# Side-chain swaps in a minibinder against an ATP-dependent DNA helicase

The target was an ATP-dependent DNA helicase from Bacteria candidate phyla, possibly a single domain of it.

Target sequence: MKESEKIEFKKSPGEWKEIVETVCAFANTEGGKSYIGVSNSGKILGTNIGKSTIEDLTNKIVNNTEPKVYPKISTEKIENKDVIVIDVAKSVTNLFLPLEDHLIPLLQKHSSGLNT

Starting binder: SREEQLRRQRREDRRQMKMIRELAKEDPEIAALYNEFLAELARRFPDNPDVYNLFADPNAPLTQEAMDALPEEVLYVIPDFHMKILKLLRAQAQ

The predicted pose of the binder on its target:
């Protein structure tokens, strides 16, 4: 499988912070799909899907998006392995994307380097 | 309400753009994405040079008043740019 502006890969549902960020980014742009159980190179790894796995991931997304996003989450078999699919529609209202969590550390690093 | 959400977006976009502009001075990959954003603004708003000039001029302060004066359409260009920045920053962190 191949990543694109509308397709994102994550290895496991444990990467929920990055999953939430991508949900916001897709909702604010043209929508997209996140595939969980797929490596960065598009290799199908699969993921363990327990009784509460989908519900827990849904709650992480809902509770960490503002305004709240209720994505479509399903499971698929790809190469006989379980993969979670998160389908995000374009939102009429832009969601908060906390880029600052990535930007502030870089600004501090560059400012420190400039002073030395 | 929609208006409150738009005011929040203008406020947050201003805050994040100020940071991105500073990083672009020193990071050529961020600078390249920022220049793509400027080109997209010029393409989409050719009859409104104040949009391009607000973001392009390093001496023009990025004030809340200037952000509030932007056409709403600009708020839909910024998310594409922010997604590209997010992907770049994730790749650099690896």

All structures and effects on binding described here are computed estimates, not measurements.

## Trial 1: Q5N and R15K

On this prediction, Q5N with R15K strengthened binding. In binder helix 1, the shorter Asn5 still rested against target Thr93 but lost the hydrogen bond Gln5 had made. Lys15, like Arg15, only grazed target Glu100. Elsewhere, binder Tyr76 and Leu86 gained contact with target Asn94 and Leu97, respectively, suggesting a small resettling of the interface. Neither swap could be credited alone, and both were carried forward in the reference, the best design so far.

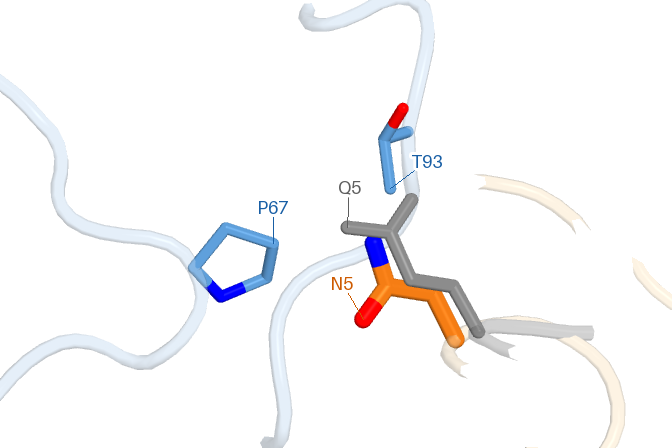
Q5N beside target Pro67 and Thr93, with the old side chain in gray, the new one in orange and target residues in blue. Only one of the repeated predictions is pictured each time, with dashes for its possible hydrogen bonds; a bond that most other predictions lack is treated as absent in the text.

## Trial 2: L23M and L75M

In the L23M/L75M variant, the binder's predicted hold on the target was far weaker, and no reliable complex emerged. Binder Leu23 had lain against target Leu103, Leu106 and Leu107, a nonpolar patch that may suit branched leucine better than flexible methionine. Leu75, in binder helix 5, had hydrogen-bonded to target Asn94 through its backbone, which methionine could in principle also do.

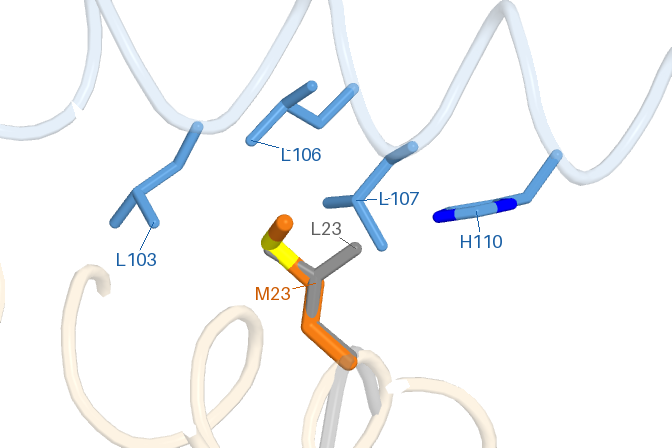
L23M laid onto the reference pose, near target Leu103, Leu106, Leu107 and His110.

## Trial 3: R8F and Q9E

The R8F/Q9E mutant was classified as strongly affinity-reducing by the prediction, which left its position on the target uncertain. Binder Arg8 had formed a salt bridge with target Glu66, which phenylalanine cannot do. Gln9 had hydrogen-bonded to target Asn94, and glutamate would replace its amide with a charged group unable to donate such a bond. Either change could have been responsible.

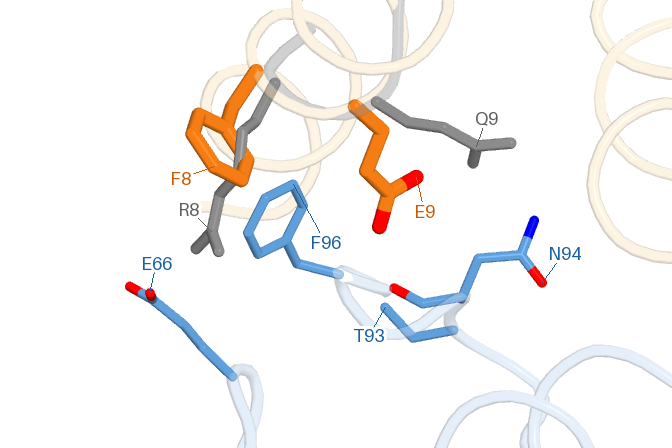
R8F and Q9E laid onto the reference pose, near target Glu66, Thr93, Asn94 and Phe96.

## Trial 4: K15L and Q94D

Once K15L and Q94D were in the sequence, expected affinity was much lower, with no dependable binding mode. Binder Lys15 had only brushed target Glu100, and the binder's C-terminal Gln94 had only brushed target Asn40. Such slight contacts did not explain the result, although both swaps made the binder more negative, possibly a drawback near the target's glutamates.

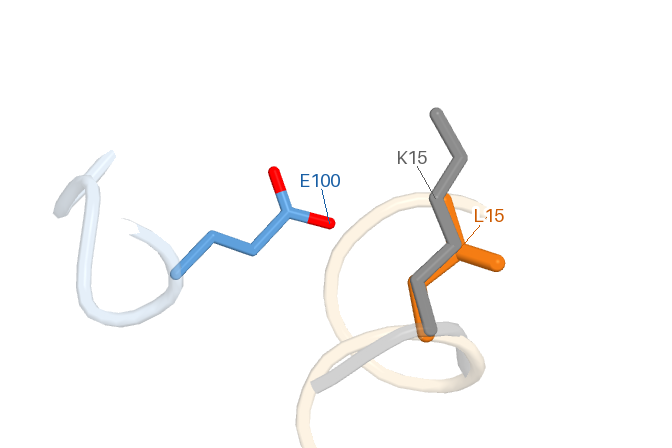
K15L laid onto the reference pose, near target Glu100.

## Trial 5: I20Y

The I20Y variant probably bound the target far worse, as the model could not place it with confidence. Binder Ile20 had made a nonpolar contact from helix 1 to target Leu103. A large ring tipped with a hydroxyl may not have fitted there.

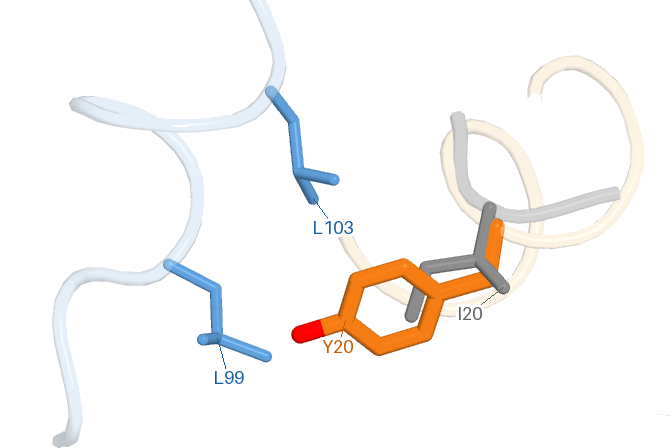
I20Y laid onto the reference pose, near target Leu99 and Leu103.

## Trial 6: E12Y and K87Y

Together, E12Y and K87Y were predicted to make binding much weaker, and the arrangement of the complex became uncertain. Binder Glu12 had leaned on target Phe96 while sitting close to the like-charged Glu100, and binder Lys87 had hydrogen-bonded to the backbone of target Ser4. Removing the apparent repulsion might have been expected to help, but added bulk at either position may have outweighed any benefit.

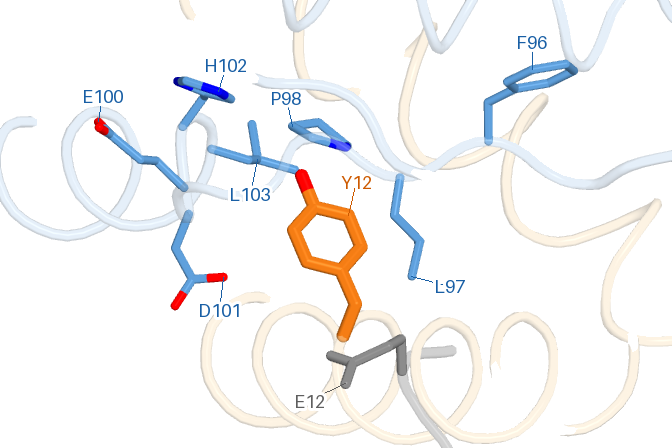
E12Y with target residues including Phe96, Leu97, Pro98 and Glu100.

## Trial 7: R8H and K87R

With R8H and K87R, the modelled grip on the target was far weaker. Binder His8 lost the arginine's salt bridge to target Glu66 and merely skimmed Phe96. Binder Arg87 kept the hydrogen bond to the target's Ser4 backbone and added one to that of Ile7, while binder Leu86 left target Leu97. Losing the long, positive side chain at position 8 seemed the likelier cause, though it was not tested alone.

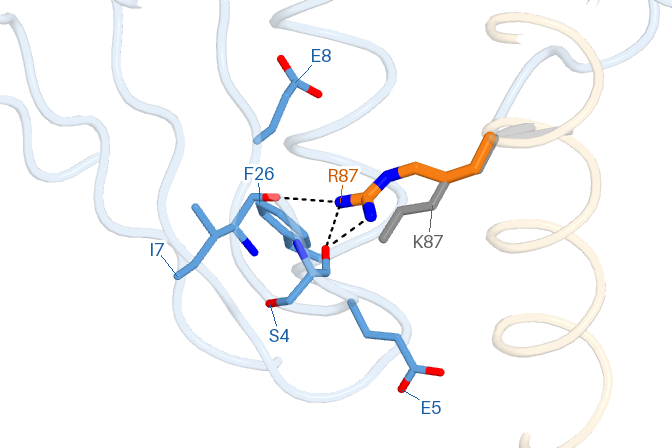
K87R near target Ser4, Glu5, Ile7, Glu8 and Phe26.

## Trial 8: Q16A

The prediction classed Q16A as sharply affinity-reducing and gave no trustworthy pose. Binder Gln16 had reached from helix 1 to target Leu99. Alanine favors helices but offers only a methyl group, so the loss probably reflected an unfilled space and the removal of an amide able to bond with nearby target backbone.

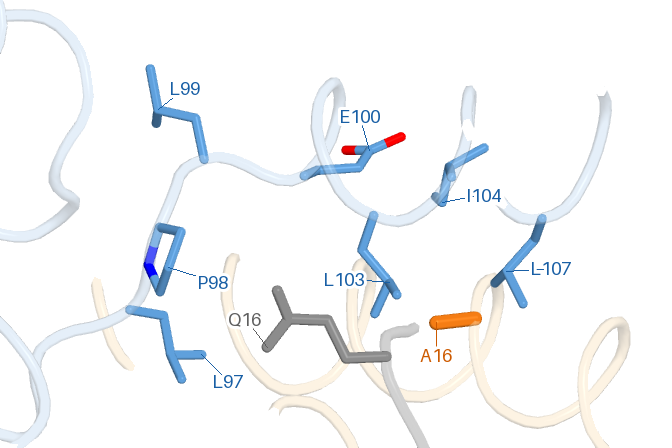
Q16A with target residues including Leu97, Pro98, Leu99, Glu100 and Leu103.

## Trial 9: D80N

With D80N in place, computed affinity was much lower. Asp80 and Asn80, in binder helix 5, were both only marginally in contact with target Thr29. The losses appeared farther along that helix: Leu86 left target Leu97, Lys87 lost its hydrogen bond to target Ser4, and Arg90 lost its salt bridge to target Glu8. The aspartate may have helped position the helix, but its own contact offered no explanation.

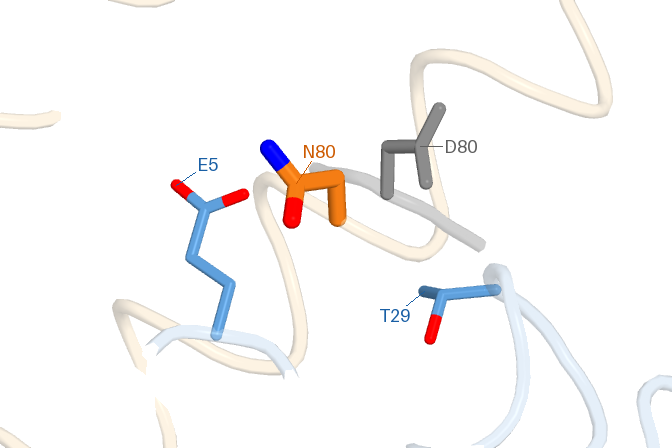
D80N near target Glu5 and Thr29.

## Trial 10: Q9H and Y76I

The Q9H/Y76I variant was expected to bind far worse, and its placement was unresolved. Binder Gln9 and Tyr76 had approached target Asn94 from different helices, the former with a hydrogen bond and the latter by packing. A less flexible histidine and a shorter isoleucine may each have disturbed the fit around that asparagine.

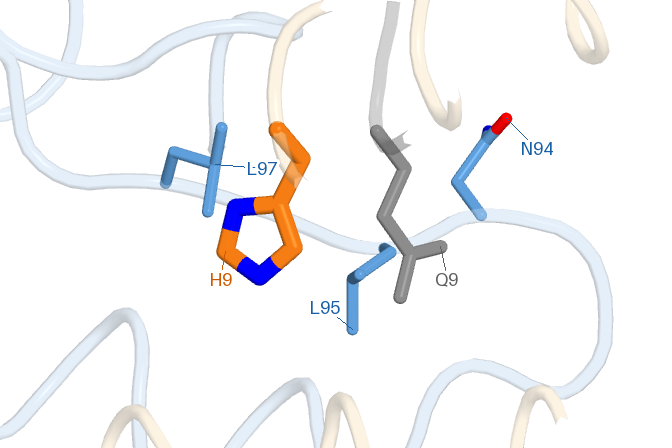
Q9H near target Asn94, Leu95 and Leu97.

## Trial 11: L89F

According to the model, L89F made binding far weaker, leaving no convincing complex. Leu89, late in binder helix 5, had nestled against target His102 and Leu103. Phenylalanine is also nonpolar, which suggested that its size or flat shape was the difficulty.

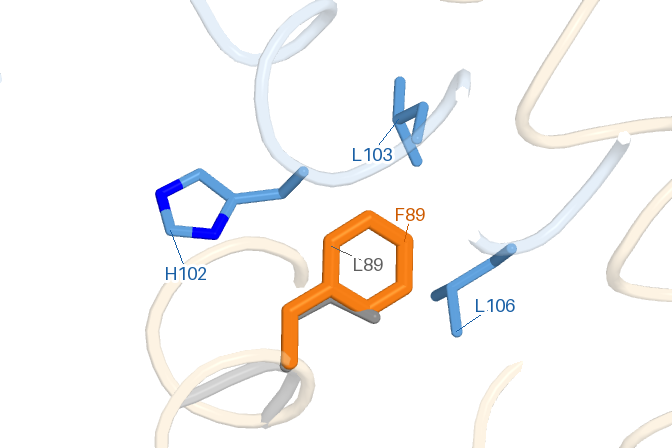
L89F laid onto the reference pose, near target His102, Leu103 and Leu106.

## Trial 12: L89Y

In the L89Y variant, the predicted hold was far weaker and the pose again unreliable. Tyrosine offered a hydroxyl that might have bonded to target His102, but no benefit appeared. Together with L89F, this suggested that the space beside target His102 and Leu103 suited leucine better than an aromatic ring.

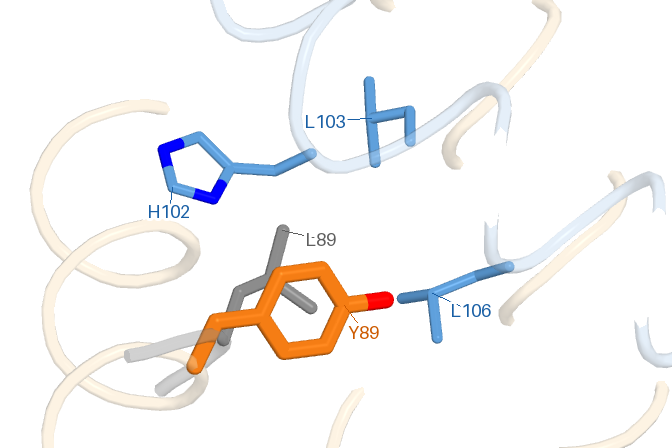
L89Y laid onto the reference pose, near target His102, Leu103 and Leu106.

## Trial 13: E12K

E12K was classified computationally as strongly affinity-reducing, with no well-defined docking. On charge alone, lysine should have turned the repulsion between binder Glu12 and target Glu100 into attraction. The contacts did not explain the outcome. Glu12 may have been needed against target Phe96, or to stabilize the arginine-rich helix 1, roles that tyrosine might also have failed to fill.

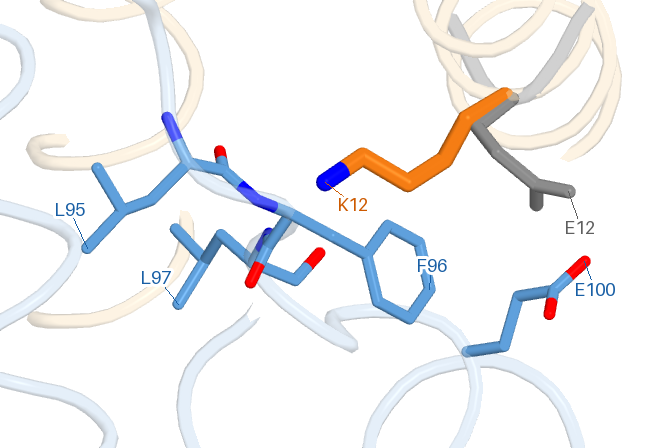
E12K laid onto the reference pose, near target Leu95, Phe96, Leu97 and Glu100.

## Trial 14: R8L and Q16E

After R8L and Q16E were introduced, predicted affinity fell steeply and the binder had no assured position. Leucine could not reproduce the salt bridge from binder Arg8 to target Glu66. Glutamate kept the length of binder Gln16 but would put a negative charge beside target Leu99 and near Glu100. Both were plausible causes.

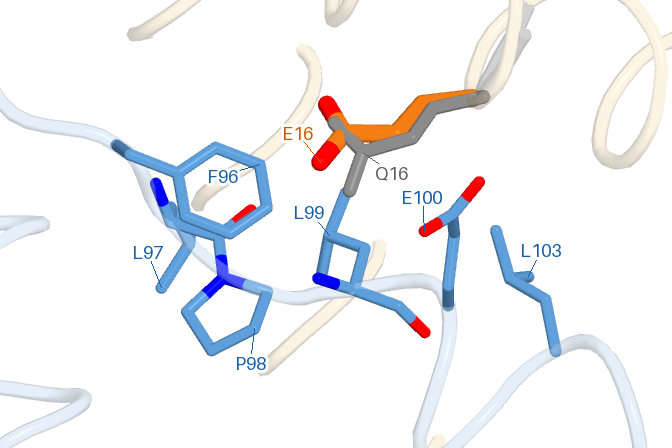
Q16E laid onto the reference pose, with target residues including Leu97, Leu99, Glu100 and Leu103.

## Trial 15: R90K and Q94E

The R90K/Q94E variant probably bound the target worse. Binder Arg90 had formed salt bridges with target Glu8 and Glu21 and hydrogen bonds with Thr22 and the Glu18 backbone. Of these, Lys90 kept only the Glu21 bridge; it also touched His102 and remained near the like-charged target Lys10. Binder Glu94 lost the faint contact with target Asn40.

New contacts from binder Asn5 to the target's Asn94 backbone and from binder Ile85 to target Leu99 did not compensate. The likelier cause was the loss of arginine's broad guanidinium group, which can engage several partners at once.

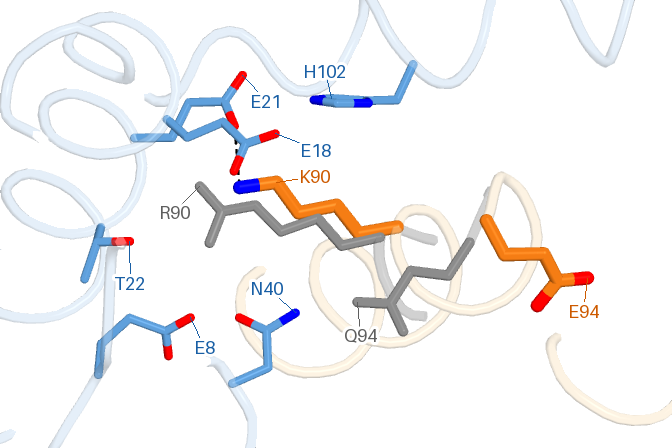
R90K and Q94E with target Glu8, Glu18, Glu21, Thr22, Asn40 and His102.

## Trial 16: M83F

On this prediction, M83F made binding stronger. Phe83, in binder helix 5, lay against target Ala25, Phe26 and Thr29, just as Met83 had. Its larger, more rigid side chain presumably covered this mostly nonpolar helical face better. Binder Arg8 also gained contact with target Phe96, while Lys87 lost its hydrogen bond to the target's Ser4 backbone, which therefore appeared dispensable. The swap was carried forward in the new reference.

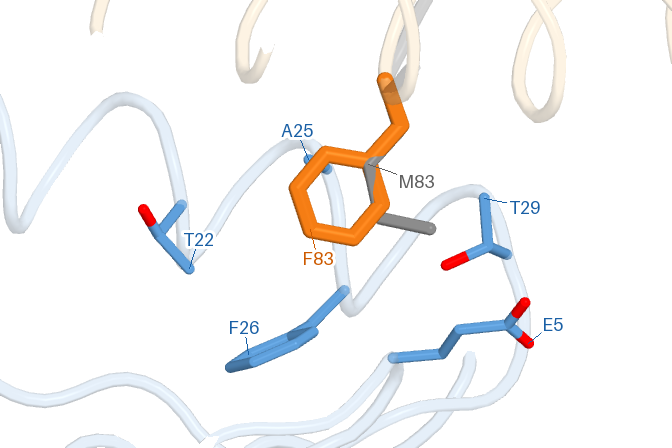
M83F near target Glu5, Thr22, Ala25, Phe26 and Thr29.

## Trial 17: N5A

In the N5A variant, the computed hold on the target was weaker. Binder Asn5 had rested against target Pro67 and Thr93, whereas Ala5 scarcely reached Thr93. Binder Gln16 gained hydrogen bonds to the backbone of target Leu99 and Glu100, but these apparently did not offset the lost packing near the start of helix 1.

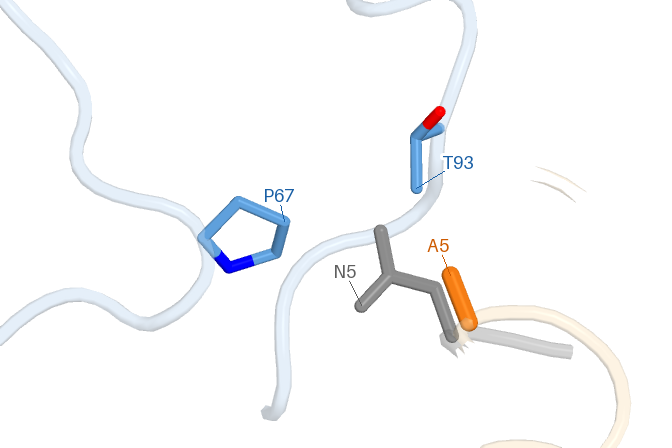
N5A near target Pro67 and Thr93.

## Trial 18: N5Q and K15N

The N5Q/K15N mutant was predicted to be strongly affinity-reducing, and no credible complex was obtained. Binder Gln5 may have fitted less well than Asn5 against target Pro67 and Thr93, although it had been accommodated in the starting design. Binder Asn15 removed a positive charge near target Glu100 and is a poor helix former. The effects could not be separated.

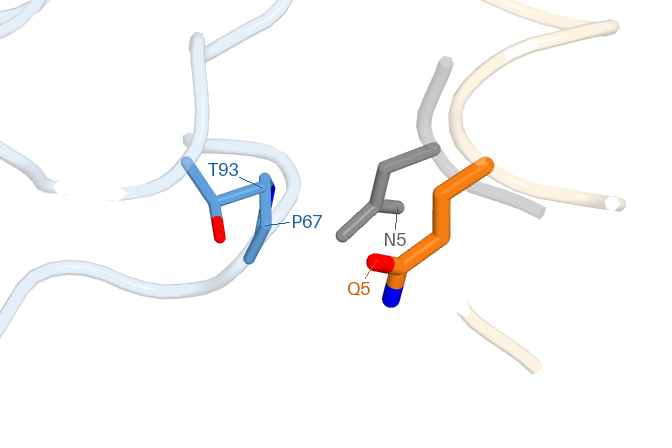
N5Q laid onto the reference pose, near target Pro67 and Thr93.

## Final design

The best design came from trial 16 and carried Q5N, R15K and M83F. Its interface was modelled with confidence, and it was predicted to bind far better than the starting design.

Final binder: SREENLRRQRREDRKQMKMIRELAKEDPEIAALYNEFLAELARRFPDNPDVYNLFADPNAPLTQEAMDALPEEVLYVIPDFHFKILKLLRAQAQ

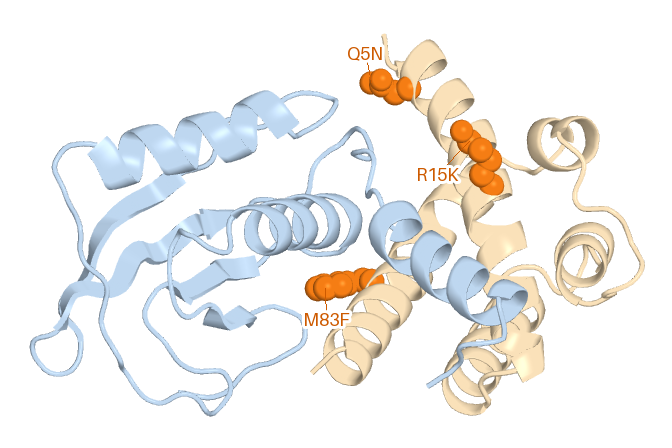
The final complex, with the target in pale blue, the binder in pale orange and side chains that differ from the start as orange spheres.

## What the predictions favored

The predictions favored nonpolar side chains against the target's helices. Binder Met19, Ile20, Leu23 and Leu89, together with His82 and Leu86, covered the target helix running from Leu99 to Leu107. Phenylalanine was preferred to methionine at binder position 83, facing target Ala25, Phe26 and Thr29, whereas aromatic rings at positions 20 and 89 were disfavored.

Around this core, the favored design kept specific polar groups: Arg90 for target Glu8, Glu21 and Thr22; Arg8 for target Glu66; and Gln16 for target Leu99 and the Leu97 backbone. Binder Gln9, Tyr76 and the Leu75 backbone surrounded target Asn94, and Asn5 lay against target Pro67 and Thr93. Support for the residues at positions 8, 9, 75, 76 and 90 came from their contacts and from paired swaps only.

The predictions argued against trimming binder positions 5 or 16 to alanine, reversing the charge of Glu12 or neutralizing Asp80. Every variant lacking a positive charge at position 8 or 15 also fared much worse, though always alongside another swap. Neither a sparse contact nor an apparent charge clash was a dependable sign that a residue could be replaced.